# Substitutions in an antibody Fv designed against an Oscillospiraceae phosphoesterase

The target is a phosphoesterase from Oscillospiraceae.

Target sequence: MRIVVISDTHGNSYALESVIMRNTDADWIIHLGDGERELDNFILSHQRMAPKIIHVAGNCDFDSLSDDYFVLPLIGHKLLATHGHLYGVGCSLDKLKALAAANECDIILFGHTHERYQSFEDGFYIMNPGSASIPRDGAKPSFGHIDITPEGDVVTNIVNV

Starting Fv, numbered sequentially along each chain: VH: EVQLLESGGGLVQPGGSLRLSCAASGFDFNTYAMSWVRQAPGKGLEWVSSILVDEEDTYYADSVKGRFTISRDNSKNTLYLQMNSLRAEDTAVYYCARQQFFKYALYLALDVWGQGTTVTVSS VL: QAVLTQPASLSASPGASASLTCTLRSGINVIFATIYWYQQKPGSPPQYLLRYFTDSLKQQGSGVPSRFSGSKDASANAGILLISGLQSEDEADYYCMIWDDFIGVFGGGTKLTVL

Computed backbone of the complex, before any changes:
Amino acid sequence: MRIVVISDTHGNSYALESVIMRNTDADWIIHLGDGERELDNFILSHQRMAPKIIHVAGNCDFDSLSDDYFVLPLIGHKLLATHGHLYGVGCSLDKLKALAAANECDIILFGHTHERYQSFEDGFYIMNPGSASIPRDGAKPSFGHIDITPEGDVVTNIVNV
Amino acid sequence: EVQLLESGGGLVQPGGSLRLSCAASGFDFNTYAMSWVRQAPGKGLEWVSSILVDEEDTYYADSVKGRFTISRDNSKNTLYLQMNSLRAEDTAVYYCARQQFFKYALYLALDVWGQGTTVTVSS
Amino acid sequence: QAVLTQPASLSASPGASASLTCTLRSGINVIFATIYWYQQKPGSPPQYLLRYFTDSLKQQGSGVPSRFSGSKDASANAGILLISGLQSEDEADYYCMIWDDFIGVFGGGTKLTVL
Repeated sequence: MRIVVISDTHGNSYALESVIMRNTDADWIIHLGDGERELDNFILSHQRMAPKIIHVAGNCDFDSLSDDYFVLPLIGHKLLATHGHLYGVGCSLDKLKALAAANECDIILFGHTHERYQSFEDGFYIMNPGSASIPRDGAKPSFGHIDITPEGDVVTNIVNV
Repeated sequence: EVQLLESGGGLVQPGGSLRLSCAASGFDFNTYAMSWVRQAPGKGLEWVSSILVDEEDTYYADSVKGRFTISRDNSKNTLYLQMNSLRAEDTAVYYCARQQFFKYALYLALDVWGQGTTVTVSS
Repeated sequence: QAVLTQPASLSASPGASASLTCTLRSGINVIFATIYWYQQKPGSPPQYLLRYFTDSLKQQGSGVPSRFSGSKDASANAGILLISGLQSEDEADYYCMIWDDFIGVFGGGTKLTVL
């Protein structure tokens, strides 16, 4: 099982389309927010991809119909996805970890900071894929992969756009 | 004010043909996928066919594949169902329905329905 | 080919709750399916009620009262429509639906009687 994770595209429809079209065989494509307009436009022109795509609302996604977070059941795992702006992720991951524990999740995805993050801590696999458009960590624009092996292992990678 | 209005139903003999139309108003027809759903007398709902925004992206129930053709004319805000080689089991009320393919995967509901048009296939 | 099984009928009293089941067959795990629910009153077209995938990935149809809710029973491989505080206008046929790829599949429907 492969999950592709993109975040904080901030109007860069080219980056969004490039990442998604390189990964059309993924089981899920998750957009972590701050890119709803270009994601909506992408789906309009690529409606066959719509069943694979999930979005959470970011702080820049005004009047969004998307939720602030979601829980996605996987084989042997549960995934929490959020933009993170409502959970203080610029200061600490404690609120995200509490939300994930309350929902019995062991995988946490967040965005907002435009900074890549990848860790296994406190029993959680945690990733921020960075911004696909305007990173703030001195790195190149990026997105993420999550692979669930047949043995149930979680493997995360952050990839340049 | 979102409305779907079906027409073109009627009585037809087995082996005959009919063309159903669905006039759409009150929304941007060109941004929505569309479906036909039928209901035989006293029976449940049966999905018949769907067409995406790309009018070449068409899908059919096995029961109608090869006999029915879904199409759309975006300049007229109209959905069509061409029904050929009609059989007695095609007798039903045919509903036009709008799909929410504009948003993400979890928005595939048939959220607006027409009043239906009746097709009767009888000798 | 996906098959959705619903009980043909169900009766419940005004003010009570009704739990309508939609059992998925033929290899589709309900945990990974979005369940769509429709209501149809006699002589009227169907109306969209709601969809449910998870508690965090669900949608109420426009104007649908909050007493209608969706859930799943994973052990029974079933989607569930819960109607609480039953009113006489809830007497209707109820259909579940899934998309199997881009192929729509309806259940056989449940006639709910409110006595």

All structures here are computed models, and all effects on binding are predicted from them rather than measured.

## 1. Heavy p.Val53Ile

Heavy Val53, in CDR-H2, rests against target Gln47 and forms a backbone hydrogen bond with it. If the binder takes on p.Val53Ile, its engagement with the target is predicted to be preserved. Isoleucine keeps both interactions and also reaches target Leu44, apparently to little benefit. The starting design remains the best so far.

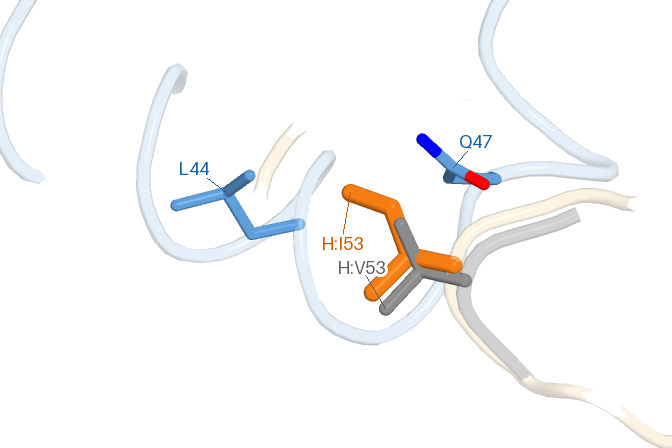
Heavy p.Val53Ile beside target Leu44 and Gln47, with the old side chain gray, the new one orange and target residues blue. Throughout, dashed lines are the polar contacts of just the one model drawn; some don't hold up in repeat predictions, and the text doesn't count them.

## 2. Heavy p.Asp57Gln/p.Phe101Leu and light p.Phe32Asn/p.Thr54Phe

Heavy Asp57 forms a salt bridge with target Arg48, and heavy Phe101 contacts target Gln47. Light Phe32 lies against target Leu74 and Ile75, while light Thr54 touches target Pro73 and hydrogen-bonds to the Val71 backbone. This variant shows far poorer predicted binding. It cannot be placed reliably on the target, and no single substitution can be blamed.

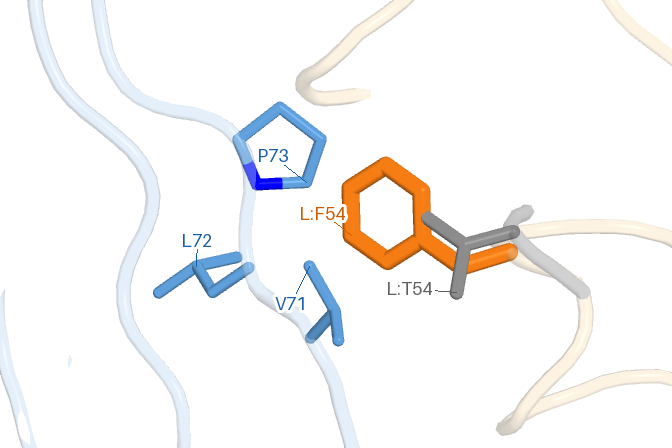
Light p.Thr54Phe with target Val71, Leu72 and Pro73.

## 3. Light p.Ser56Asp

Light Ser56, in CDR-L2, contacts target Phe70 and hydrogen-bonds to the backbone of target Val71. Once p.Ser56Asp is introduced, the binder is expected to bind much more loosely. The new pose is uncertain, but a carboxylate is plausibly costly to bury beside an aromatic ring, and it cannot donate a hydrogen bond as a hydroxyl can.

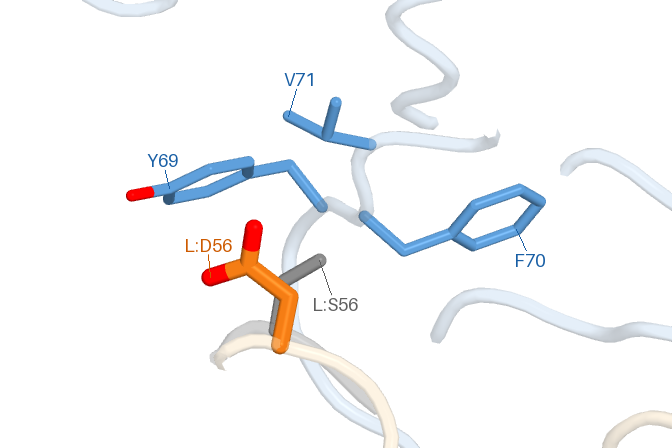
Light p.Ser56Asp with target Tyr69, Phe70 and Val71.

## 4. Heavy p.Leu52Ile

Heavy Leu52, in CDR-H2, only grazes target Gln47 and Arg48. With p.Leu52Ile, predicted binding goes down sharply. No dependable pose emerges, and the faint original contacts do not explain so large a loss. Branching closer to the backbone may disturb the loop.

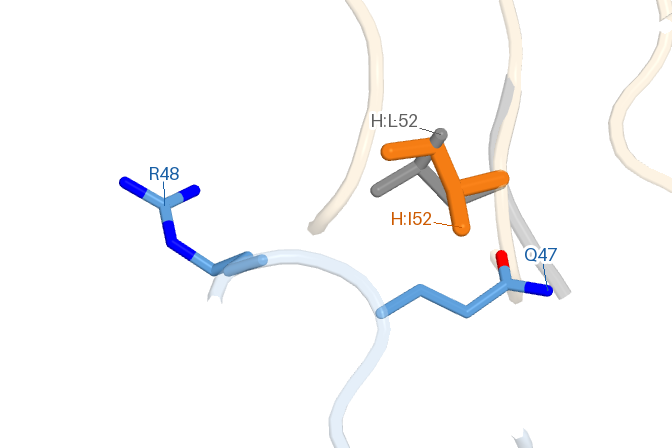
Heavy p.Leu52Ile, laid onto the earlier design's pose, with target Gln47 and Arg48.

## 5. Heavy p.Leu52Ile/p.Phe101Tyr and light p.Leu57Met/p.Phe102Arg

Heavy Leu52 and Phe101 both border target Gln47. Light Leu57 contacts target Ile54 and Phe70, and light Phe102, in CDR-L3, lies against target Arg48 and Pro51. The combination seems to diminish modelled affinity greatly, leaving the binding geometry unresolved. Heavy p.Leu52Ile could account for this alone, so little can be concluded about the other substitutions.

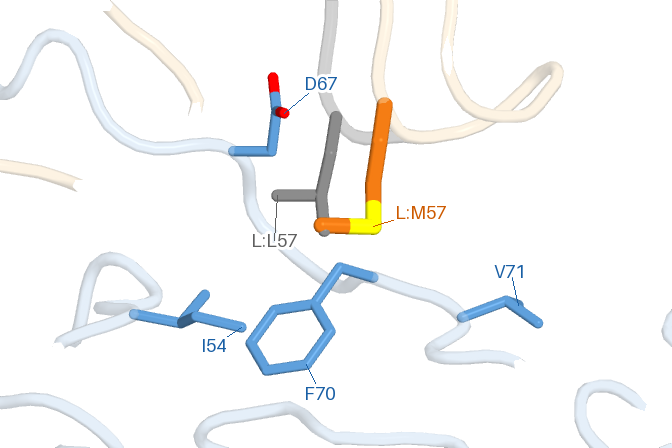
Light p.Leu57Met with target Ile54, Asp67, Phe70 and Val71.

## 6. Light p.Phe32Trp/p.Phe102Thr

Light Phe32, in CDR-L1, covers target Leu74 and Ile75, and light Phe102 covers target Arg48 and Pro51. The paired substitutions are predicted to weaken binding severely. The complex is too uncertain to assign new contacts. Tryptophan may be too bulky for its site, threonine too small to replace a ring, or both.

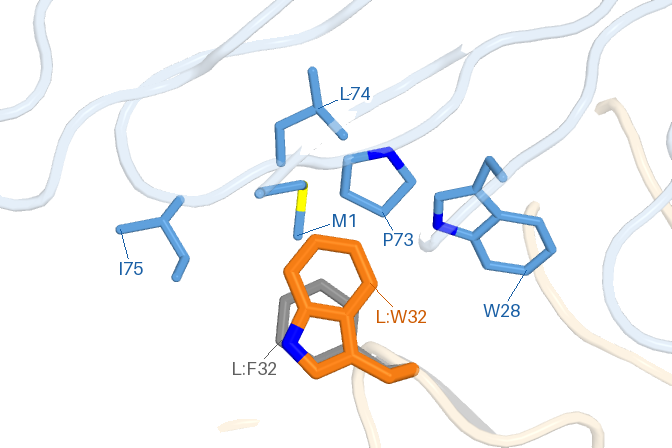
Light p.Phe32Trp with target Met1, Trp28, Pro73, Leu74 and Ile75.

## 7. Heavy p.Tyr59Ile and light p.Ser56Thr

Heavy Tyr59, in CDR-H2, hydrogen-bonds to target Arg48, and light Ser56 engages target Phe70 and the Val71 backbone. If the binder takes on both substitutions, its engagement is expected to be enhanced, and this becomes the best design so far.

Heavy Ile59 and Leu52 now pack against target Arg48. Light Thr56 keeps the serine's interactions and adds target Tyr69. Threonine offers an extra methyl group without sacrificing the hydroxyl, so better packing at either site could explain the gain.

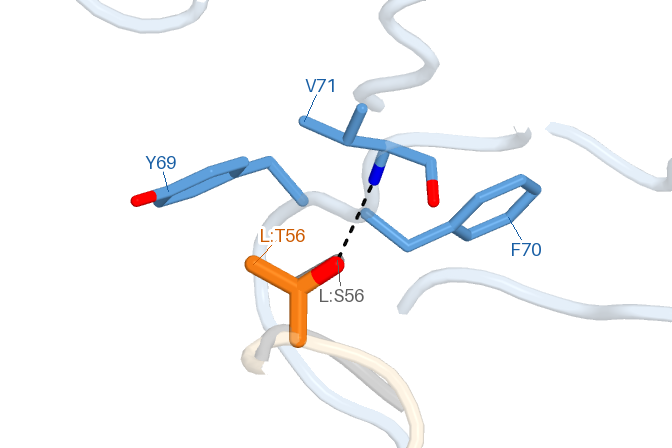
Light p.Ser56Thr with target Tyr69, Phe70 and Val71.

## 8. Heavy p.Ala105Ile/p.Leu106Pro/p.Leu108Phe and light p.Ile31Val

In CDR-H3 of the best design so far, heavy Ala105 forms backbone-to-backbone hydrogen bonds with target Ala50 and Ile53 and touches Pro51. Heavy Leu106 has no persistent contact, heavy Leu108 brushes target Pro51, and light Ile31 rests on target Pro73. The variant shows better predicted binding, and all four substitutions are carried forward.

Heavy Ile105 has no stable target contact, but heavy Pro106 meets target Trp28, heavy Phe108 meets target Ala50, and heavy Tyr104 gains target Leu65 and Ser66. Light Val31 stays on target Pro73. A reshaped loop with broader packing may outweigh the lost hydrogen bonds, though individual contributions cannot be separated.

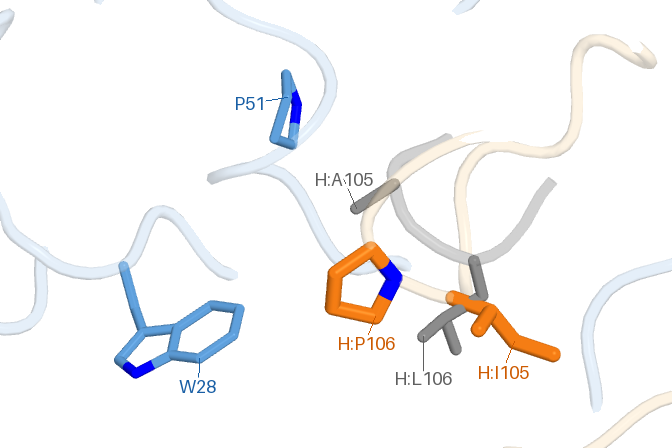
Heavy p.Ala105Ile/p.Leu106Pro with target Trp28 and Pro51, the old binder laid onto the new pose.

## 9. Heavy p.Leu110Met

Heavy Leu110, in CDR-H3, makes no lasting contact with the target. With p.Leu110Met in place, the binder is predicted to bind about as before. Methionine likewise stays off the interface, which probably explains the indifference. Leucine is retained.

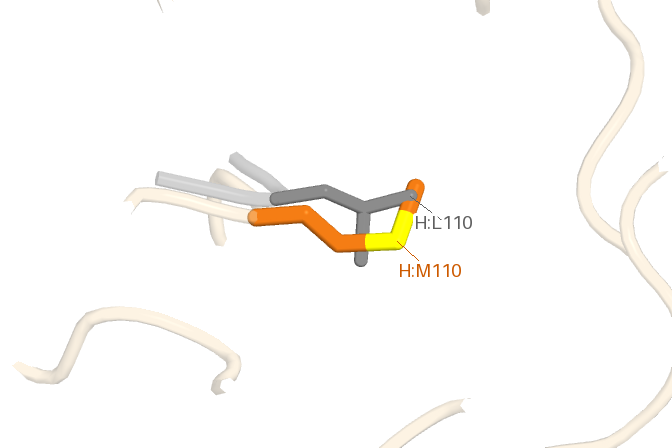
Heavy p.Leu110Met, with no target residue near enough to be drawn.

## 10. Heavy p.Tyr107Arg and light p.Thr56Ser/p.Leu57Ser/p.Phe102Leu

Heavy Tyr107 and light Phe102 both contact target Pro51, the latter also target Arg48. Light Thr56 engages target Tyr69, Phe70 and Val71, and light Leu57 touches target Ile54 and Phe70. With these substitutions, computed binding drops steeply, and none is kept.

Heavy Arg107 forms a salt bridge with target Asp67 and a hydrogen bond to the Leu65 backbone. However, light Ser56 keeps only its hydrogen bond, light Ser57 loses target Ile54, and light Leu102 loses target Pro51. Heavy-chain packing at target Leu44 and Arg48 also thins. The new polar contacts apparently cannot offset the lost nonpolar ones.

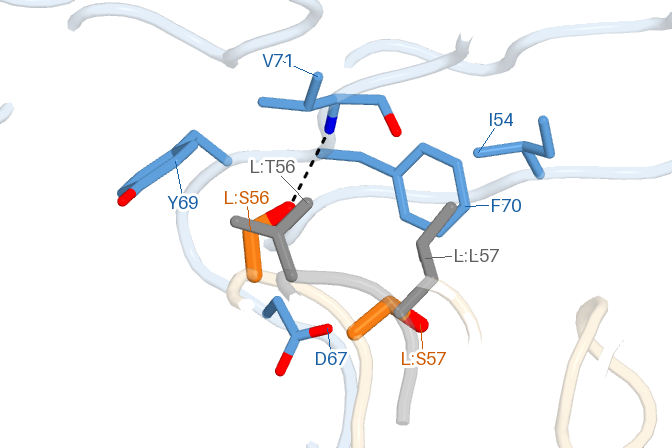
Light p.Thr56Ser/p.Leu57Ser with target Ile54, Asp67, Tyr69, Phe70 and Val71.

## 11. Light p.Phe102Asn

Light Phe102 spans Arg48 and Pro51 in a helical part of the target. On its own, p.Phe102Asn seems to diminish predicted affinity greatly and is not retained. Asparagine scarcely reaches either residue, and heavy Thr31 and Val53 lose target Leu44. Although heavy Thr58 gains a backbone hydrogen bond to target Arg48, a small polar amide is probably a poor replacement for the ring's broad surface.

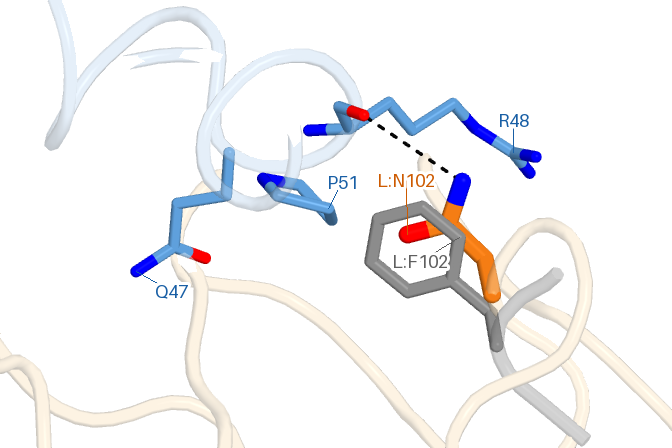
Light p.Phe102Asn with target Gln47, Arg48 and Pro51.

## 12. Heavy p.Asp57Gln/p.Tyr107Ile

Heavy Asp57 pairs its charge with target Arg48, and heavy Tyr107 leans on target Pro51. The two substitutions greatly weaken modelled binding and are set aside.

Heavy Gln57 still touches target Arg48, with a hydrogen bond replacing the salt bridge, while heavy Ile107 finds no consistent partner. Heavy Asp54 gains target Ser45 and Gln47, but heavy Leu52 and Ile59 lose target Arg48. A looser hold on this arginine is a plausible cause, although neither substitution is tested alone.

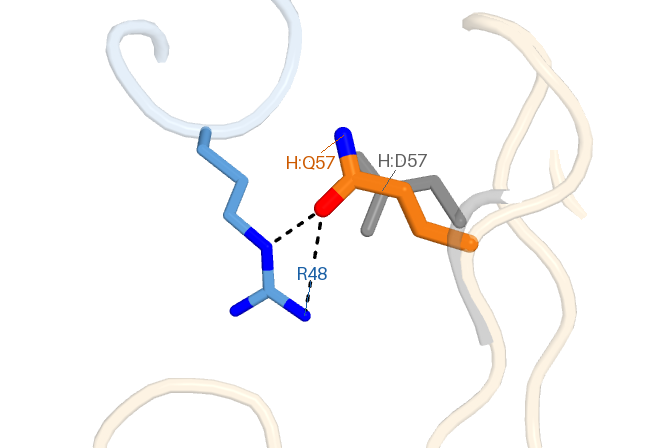
Heavy p.Asp57Gln with target Arg48.

## 13. Light p.Phe102Leu

Here leucine alone replaces light Phe102, the ring lying on target Arg48 and Pro51. If the binder takes on p.Phe102Leu, its engagement is predicted to be impaired, so phenylalanine stays. Leucine holds target Arg48 but misses Pro51, and some heavy-chain packing at target Leu44 and Arg48 disappears. The penalty is milder than with asparagine, suggesting that an aliphatic side chain does part of the ring's job.

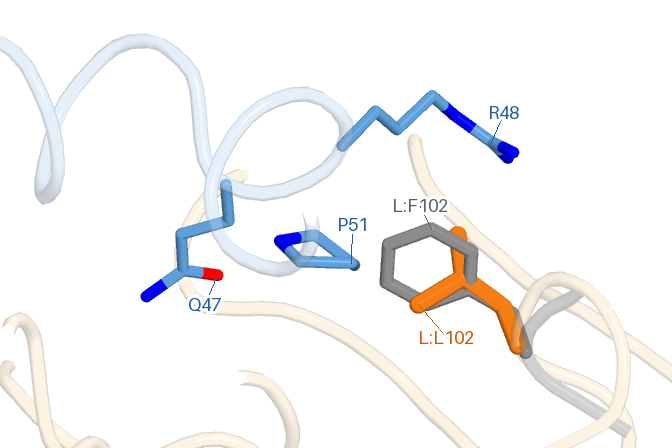
Light p.Phe102Leu with target Gln47, Arg48 and Pro51.

## 14. Heavy p.Tyr107Gly

Heavy Tyr107, in CDR-H3, sits against target Pro51. The p.Tyr107Gly variant shows better predicted binding and becomes the best design so far.

Glycine hardly contacts target Pro51, but heavy Phe101 gains target Ala50. Heavy Lys103 gives up its salt bridge to target Glu36 and its packing on Glu36 and Asp40, instead pairing with target Asp67 and lying against Leu65. The benefit is probably indirect, with glycine's small size and flexibility letting the loop settle differently.

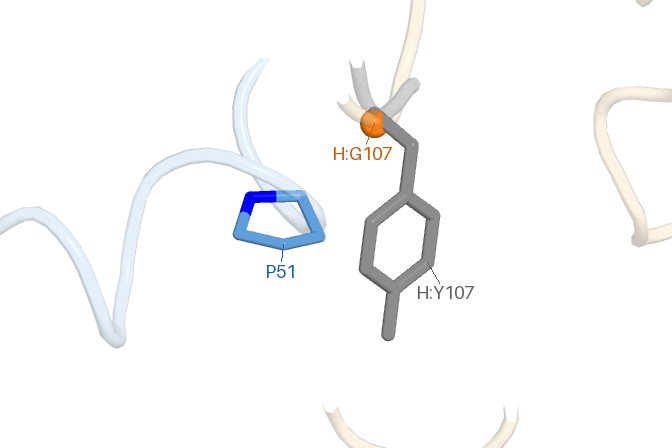
Heavy p.Tyr107Gly with target Pro51.

## 15. Heavy p.Phe101Gln/p.Lys103Leu/p.Pro106Leu and light p.Thr54Val

Heavy Phe101 now contacts target Ile43 and Ala50, heavy Lys103 engages target Leu65 and Asp67, and heavy Pro106 meets target Trp28 and Ile54. Light Thr54 touches target Pro73. Once these substitutions are made, the binder is expected to bind far more loosely, and they are not kept.

Heavy Gln101 merely skims target Leu44, and heavy Leu106 has no sustained contact. Heavy Leu103 still touches target Leu65 but loses the hydrogen bond to its backbone and the salt bridge to Asp67. Light Val54 retains target Pro73, so the CDR-H3 changes are collectively the likelier cause.

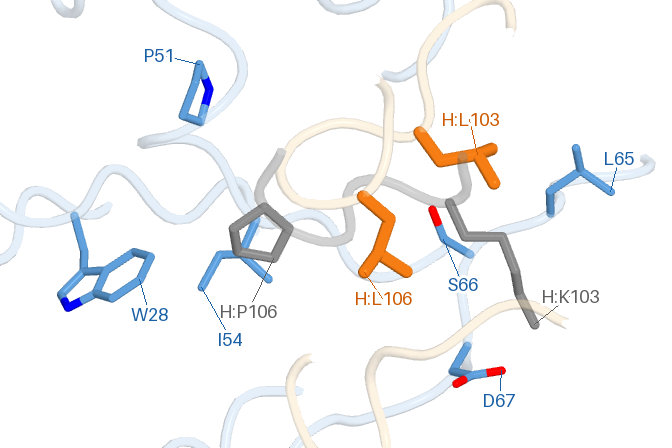
Heavy p.Lys103Leu/p.Pro106Leu with target Trp28, Pro51, Ile54, Leu65, Ser66 and Asp67.

## Final design and target preferences

The overall best design is variant 14, carrying heavy p.Tyr59Ile/p.Ala105Ile/p.Leu106Pro/p.Tyr107Gly/p.Leu108Phe and light p.Ile31Val/p.Ser56Thr. It is predicted to bind far better than the starting design, through a confidently modelled interface.

Final sequence: VH: EVQLLESGGGLVQPGGSLRLSCAASGFDFNTYAMSWVRQAPGKGLEWVSSILVDEEDTIYADSVKGRFTISRDNSKNTLYLQMNSLRAEDTAVYYCARQQFFKYIPGFALDVWGQGTTVTVSS VL: QAVLTQPASLSASPGASASLTCTLRSGINVVFATIYWYQQKPGSPPQYLLRYFTDTLKQQGSGVPSRFSGSKDASANAGILLISGLQSEDEADYYCMIWDDFIGVFGGGTKLTVL

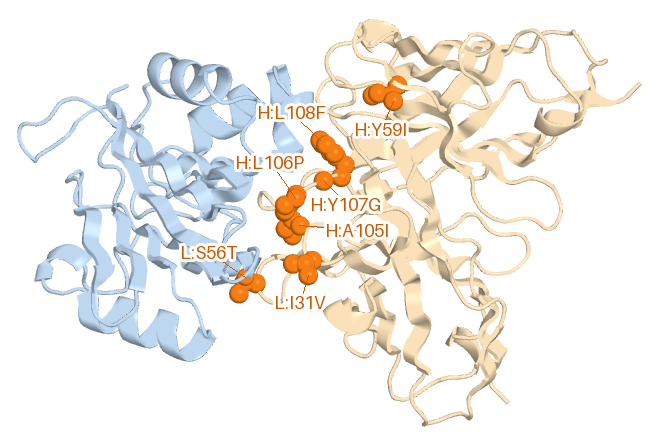
The final complex, with the target pale blue, the binder pale orange and side chains that differ from the start as orange spheres.

Around target Arg48 and Pro51, the predictions favor a carboxylate at heavy 57, aliphatic packing from heavy Leu52 and Ile59, and an aromatic ring at light 102. Along target Tyr69 to Ile75, they favor a small hydroxyl-bearing residue at light 56 to bond with the Val71 backbone, supported by nonpolar light Val31, Phe32, Phe53 and Leu57.

The favored CDR-H3 has glycine at heavy 107 and a positive charge at heavy 103 facing target Asp67. Heavy Phe101, Tyr104, Pro106 and Phe108 cover nonpolar target surface that includes Trp28, Leu39, Ile43, Pro51 and Ile54, and heavy Tyr104 also hydrogen-bonds to target Asp40.

The predictions most clearly disfavor aspartate at light 56, isoleucine at heavy 52, and asparagine or leucine at light 102. They also argue against neutralizing heavy Asp57 or Lys103 and against trading nonpolar contact residues for polar ones more generally, though that evidence comes from combined substitutions.